Mutational analysis of a nanobody modelled against a bacterial rhodanese-related sulfurtransferase

An isoleucine on a surface loop marks the binding site on the target, a bacterial rhodanese-related sulfurtransferase. It belongs to a hydrophobic patch bordered by arginines and aspartates. All structures and binding effects described here are computed estimates that only experiments could confirm.

Target sequence: MKTITRDELKRMNDMEHRDFVLINVLPKDAFNEQHIRTSINIPLESDDFIKKVELVAGDKERDIVVYCASTDCDASPKAAKKLEKAGFSNIYDYEGGTKDWFKQKSAA

Starting nanobody: QVQLVESGGGLVQPRGSLRLSCAASGFTYPPLYMSWYRQAPGKEREMVSTIDILGITINYSDSVKGRFTISRDNAKNTVYLHMNSLKPEDTAVYYCNAENGGYRPWGQGTQVTVSS

Numbering runs sequentially along each chain and follows no antibody scheme. In the starting model, the nanobody's CDR1 and CDR2 loops surround target Ile40, while CDR3 faces target Arg37 and Arg62. Each trial mutates the template, meaning the best design so far. Residues belong to the nanobody unless marked as the target's.

Trial 1. Y33E replaces a CDR1 tyrosine that packs against target Thr38 and Ile40 and hydrogen-bonds to the target's Ser39 backbone. The mutation is predicted to be severely damaging, and the template stands. No reliable binding mode emerges, probably because a charged carboxylate cannot replace a ring on this partly hydrophobic surface.

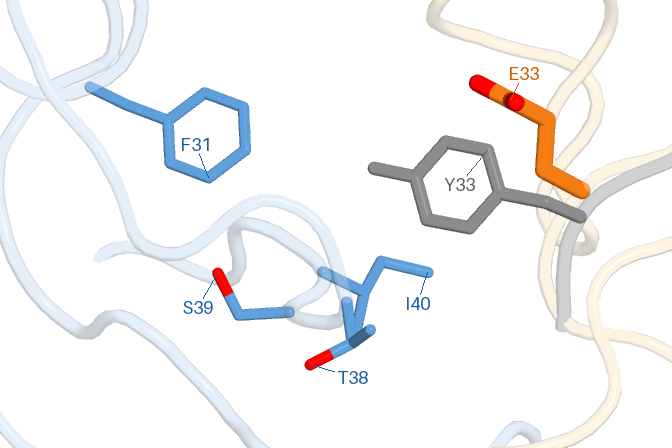
Y33E near target Phe31, Thr38, Ser39 and Ile40, with the old side chain gray, the new one orange and target residues blue. In every panel, a dashed line is a polar contact in that particular model; the description keeps to bonds found in a majority of the models.

Trial 2. I56V+N100G alters a CDR2 isoleucine that grazes target Lys52 and a CDR3 asparagine hydrogen-bonded to target Arg62. The pair ranks higher and becomes the template. Val56 only brushes target Lys28, and Gly100 makes no lasting contact. The contacts do not explain the gain, although the hydrogen bond appears dispensable.

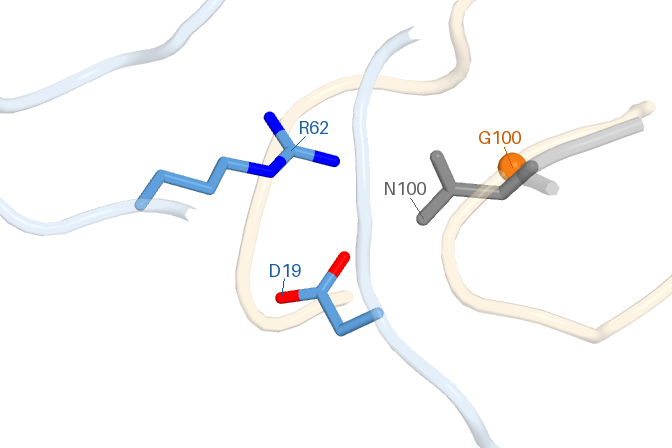
N100G beside target Asp19 and Arg62.

Trial 3. E99D shortens the CDR3 glutamate that forms a salt bridge with target Arg37. This is expected to hurt and is not kept. Asp99 retains the bridge, but Tyr29 loses its packing on target Asp19, and Tyr33 on target Thr38. The cost may therefore come from disturbed packing in CDR1.

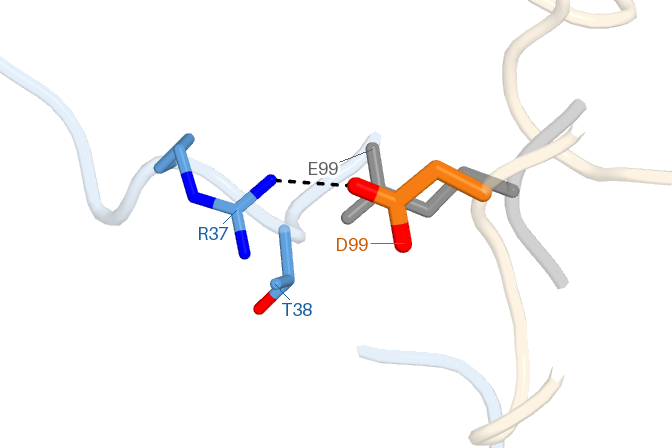
E99D with target Arg37 and Thr38.

Trial 4. Y29S+Y33F changes two CDR1 tyrosines. Tyr29 lies against target Asp19, Gly58, Asp59 and Arg62, hydrogen-bonding to Asp59, while Tyr33 covers the target's Thr38–Ile40 stretch. The modelled interaction gets weaker, so both tyrosines stay. Ser29 scarcely reaches target Arg62, Phe33 keeps its packing without the hydrogen bond, and Leu32 leaves target Ile40. Either mutation could be responsible.

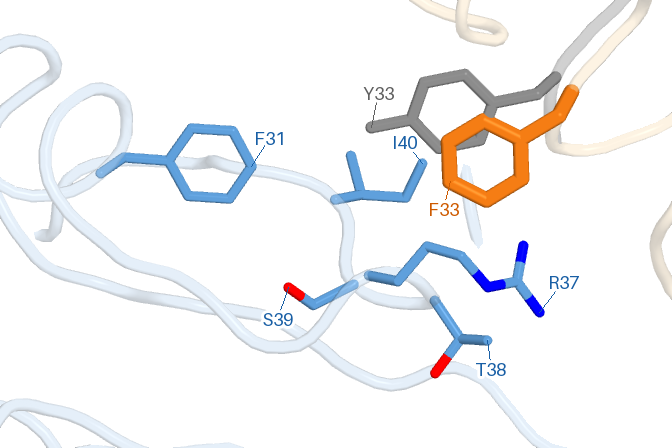
Y33F near target Phe31 and Arg37 through Ile40.

Trial 5. Y29G removes the side chain that spans target Asp19, Gly58, Asp59 and Arg62. The variant ranks far lower and is discarded. Gly29 has no persistent contact, and Tyr33 loses target Thr38. This single mutation suggests that the tyrosine is an anchor, with a ring to cover the loop and a hydroxyl suited to its polar groups.

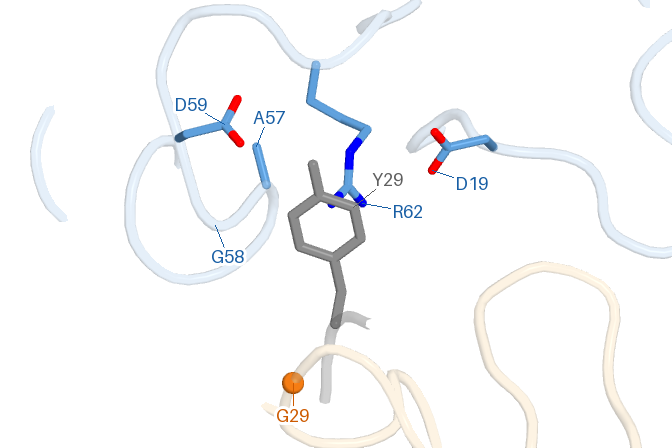
Y29G with target Asp19, Ala57, Gly58, Asp59 and Arg62.

Trial 6. Y103H exchanges a CDR3 tyrosine that packs on and hydrogen-bonds to target His17. The mutation is predicted to be helpful and enters the template. His103 touches that histidine only lightly, and Tyr29 no longer packs on target Asp19. A smaller ring may sit more easily here, but the contacts offer no clear reason.

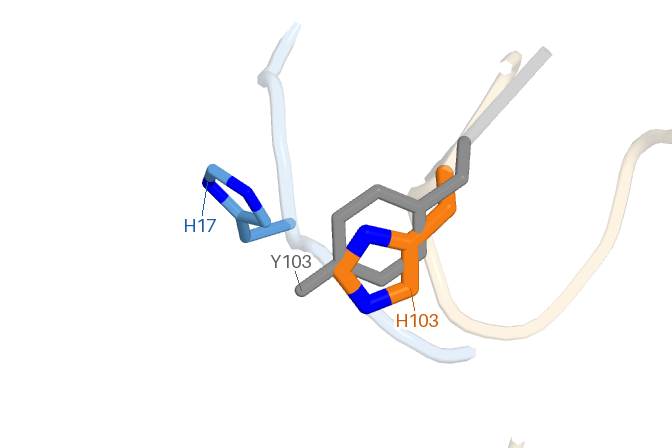
Y103H next to target His17.

Trial 7. T57Y+G101F enlarges Thr57 in CDR2, which rests on target Phe31, and Gly101 in CDR3, which skims target His17, Asp19 and Arg62. The modelled interaction gets much weaker, and neither is kept. Tyr57 packs on target Phe31 and His35, Phe101 on target Val21 and Arg62, and Gly102 gains a backbone hydrogen bond with target Arg18. However, Tyr29 loses packing on target Ala57 and Asp59, so the added bulk may displace this anchor.

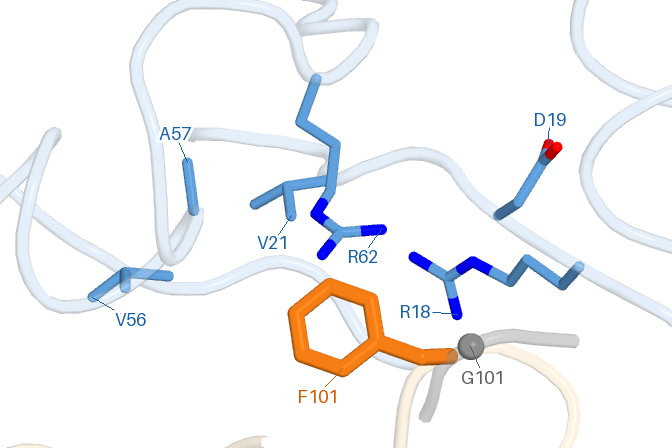
G101F among target Arg18, Asp19, Val21, Val56, Ala57 and Arg62.

Trial 8. G100S+H103Y changes Gly100, which has no regular partner, and His103, which grazes target His17. Together they are predicted to be harmful, leaving the template unchanged. Ser100 makes faint contact with target Arg18, Asp19 and Arg62, and Tyr103 with target His17. Undoing trial 6 could account for the loss, so the serine's own effect is unclear.

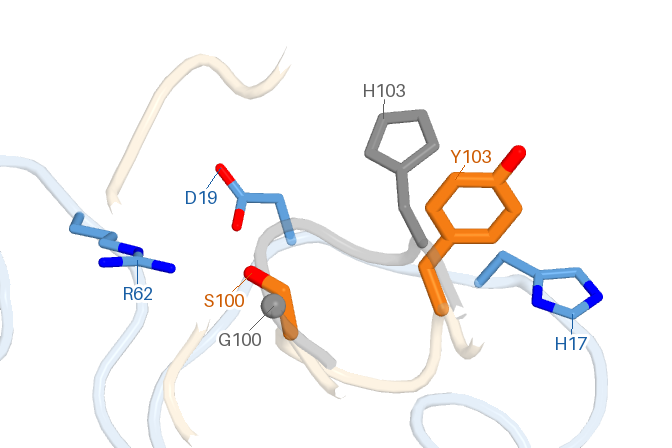
G100S+H103Y near target His17, Asp19 and Arg62.

Trial 9. V56I+H103Y restores two starting residues, replacing side chains that lightly touch target Lys28 and His17, respectively. The combination ranks far lower and is dropped. Ile56 still only brushes target Lys28, while Tyr103 packs on target His17. The drop exceeds the gap between tyrosine and histidine in trial 6, hinting that Val56 also matters, though the contacts do not show why.

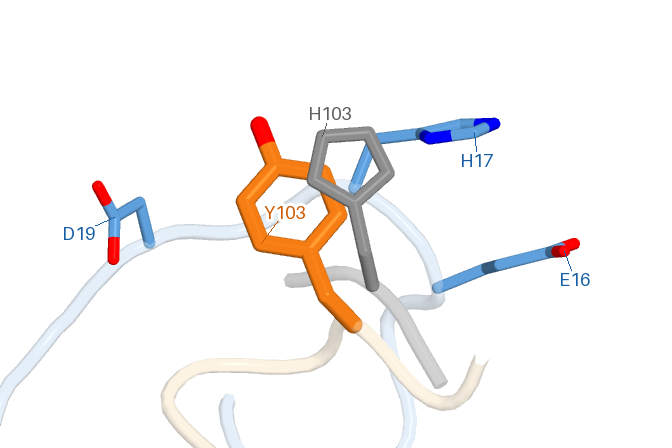
H103Y with target Glu16, His17 and Asp19.

Trial 10. I53Q+G102L replaces a CDR2 isoleucine packed on target Ile40 and Val56, and a CDR3 glycine skimming target His17, Arg18 and Asp19. The pair is expected to hurt considerably and is rejected. The nanobody shifts: Gln53 keeps only target Val56, Leu102 finds no steady partner, and Asp52 moves onto target Ile40. Tyr33 loses its packing, and Tyr29 its packing on target Asp59. Polarity on the hydrophobic patch or bulk in CDR3 could be the cause.

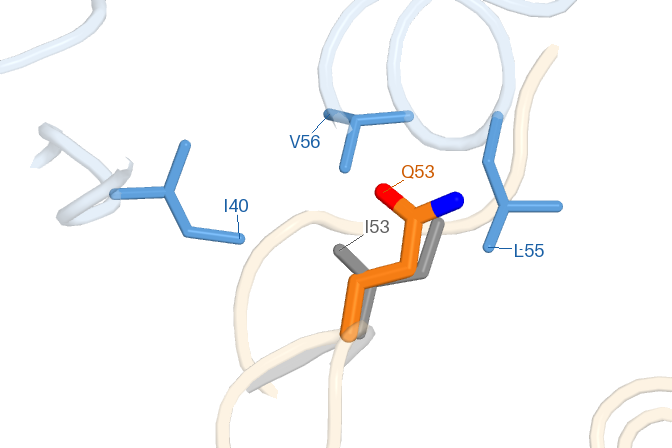
I53Q beside target Ile40, Leu55 and Val56.

Trial 11. R104Q neutralizes a CDR3 arginine that hydrogen-bonds to the target's Asn13 backbone and lies near the like-charged target Arg37. This is predicted to be damaging, so arginine remains. Gln104 holds no contact, and Leu54 loses target Ile42. The arginine's reach and hydrogen bond seem to outweigh any repulsion.

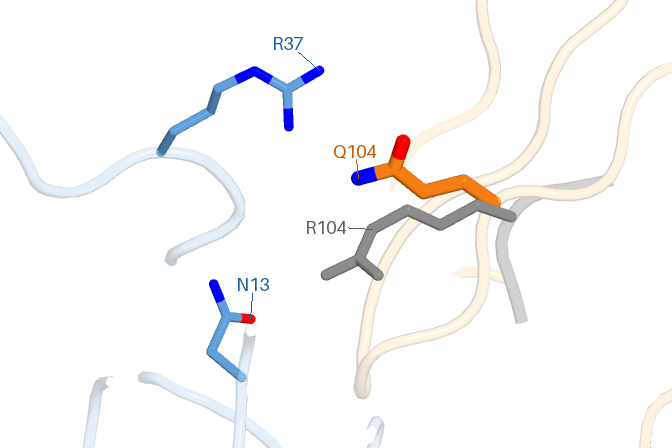
R104Q with target Asn13 and Arg37.

Trial 12. Y29V+G102D changes Tyr29, which contacts target Ala57, Gly58, Asp59 and Arg62, and Gly102, at the edge of target His17 through Asp19. The design ranks far lower and is set aside. It has no dependable placement on the target. Losing the anchor may suffice, although a new carboxylate near target Asp19 could contribute.

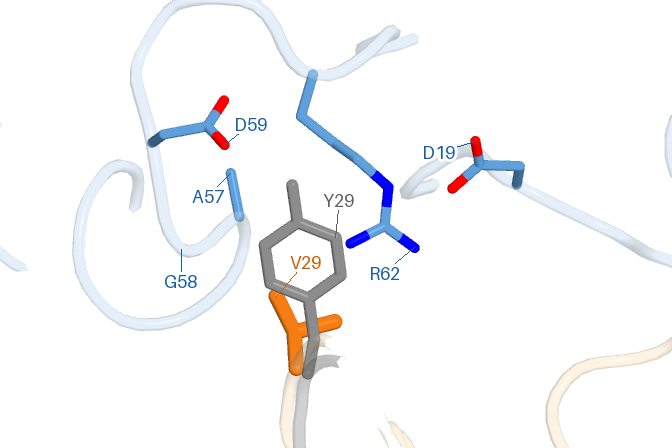
Y29V with target Asp19, Ala57, Gly58, Asp59 and Arg62.

Trial 13. E99D is tested on the current template, where Glu99 pairs with target Arg37 and also packs on target Thr38. The modelled interaction gets weaker, and the mutation is not adopted. The salt bridge survives, but Asp99 and Tyr33 both lack packing on target Thr38, and Tyr29 loses target Ala57. As in trial 3, keeping the charge seems insufficient when nearby packing suffers.

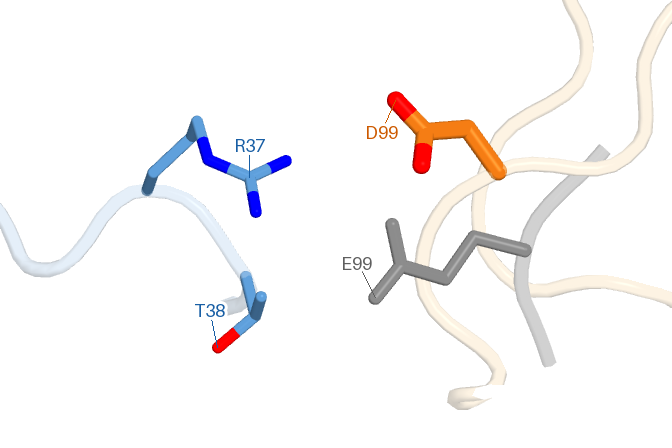
E99D beside target Arg37 and Thr38.

Trial 14. D52S+G101N alters CDR2 Asp52, which grazes target Ile40, and Gly101, which skims target His17, Asp19 and Arg62. The pair is predicted to be very harmful and is not retained. No trustworthy complex results. Both residues had little contact, so they may instead support loop shape; their effects cannot be separated.

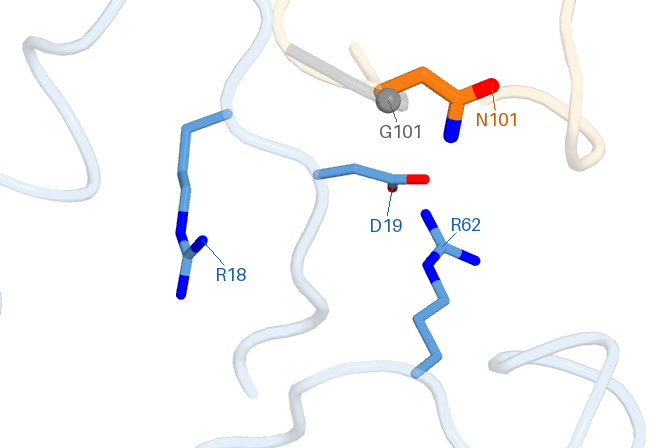
G101N near target Arg18, Asp19 and Arg62.

Trial 15. Y33W+E99I replaces the tyrosine on the target's Thr38–Ile40 stretch and the glutamate paired with target Arg37. The combination is predicted to be advantageous and becomes the template. Trp33 packs on target Thr38 and Ile40 and hydrogen-bonds to the Thr38 backbone, while Ile99 lightly touches target Arg37 and Thr38. The salt bridge is gone, Tyr29 loses target Ala57, and Leu54 loses target Ile40. The broader indole ring may compensate, but neither mutation is tested alone.

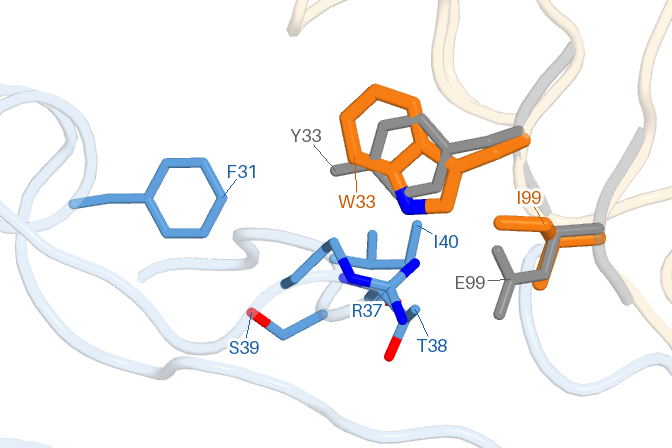
Y33W+E99I near target Phe31 and Arg37 through Ile40.

Trial 16. W33E+T57E puts glutamates in place of Trp33, on target Thr38 and Ile40, and Thr57, on target Phe31. The variant ranks far lower, and the template holds. No convincing binding mode is found. As in trial 1, charge probably suits this nonpolar surface poorly.

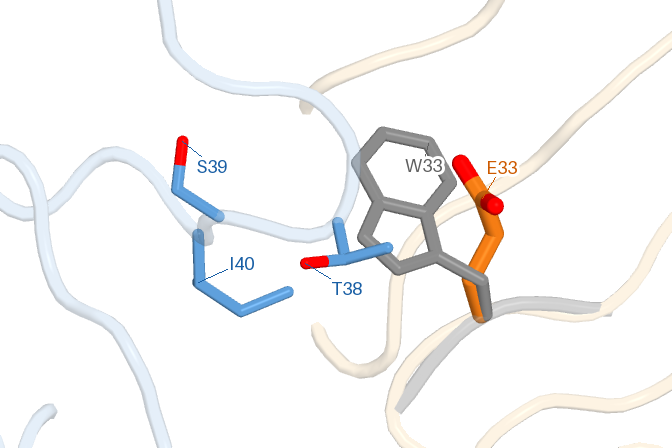
W33E laid onto the earlier design's pose, with target Thr38, Ser39 and Ile40.

The best design is that of trial 15, carrying Y33W+I56V+E99I+N100G+Y103H. It ranks far higher than the start, and its interface is predicted with confidence.

Final nanobody: QVQLVESGGGLVQPRGSLRLSCAASGFTYPPLWMSWYRQAPGKEREMVSTIDILGVTINYSDSVKGRFTISRDNAKNTVYLHMNSLKPEDTAVYYCNAIGGGHRPWGQGTQVTVSS

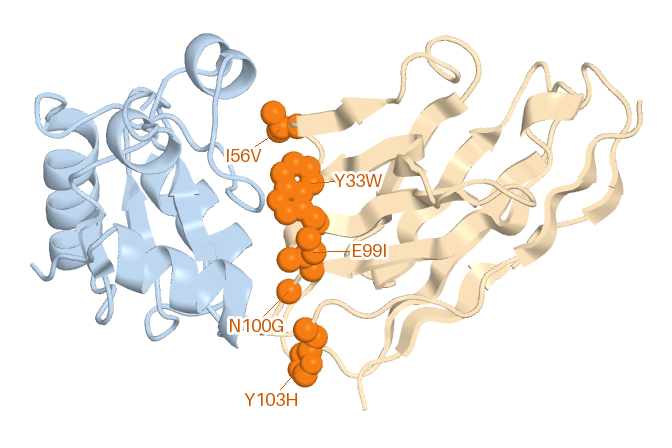
The final complex, with the target pale blue, the nanobody pale orange and side chains that differ from the start as orange spheres.

For this target, the predictions favor two aromatic anchors: Tyr29 against target Gly58, Asp59 and Arg62, and a ring at position 33 that covers target Thr38 and Ile40 and hydrogen-bonds to the adjacent backbone. Nonpolar Leu32, Ile53 and Leu54 cover target Val21, Ile40, Ile42 and Val56, while the small Thr57 meets target Phe31. Arg104 is favored for reaching the target's Asn13 backbone, histidine is preferred to tyrosine at 103, and the best design keeps Val56 and glycines at 100 to 102. A salt bridge to target Arg37 appears optional. The predictions disfavor small residues at 29, glutamate at 33 and aspartate at 99. On the weaker evidence of paired mutations, they also disfavor glutamine at 53 and added side chains at 101 or 102.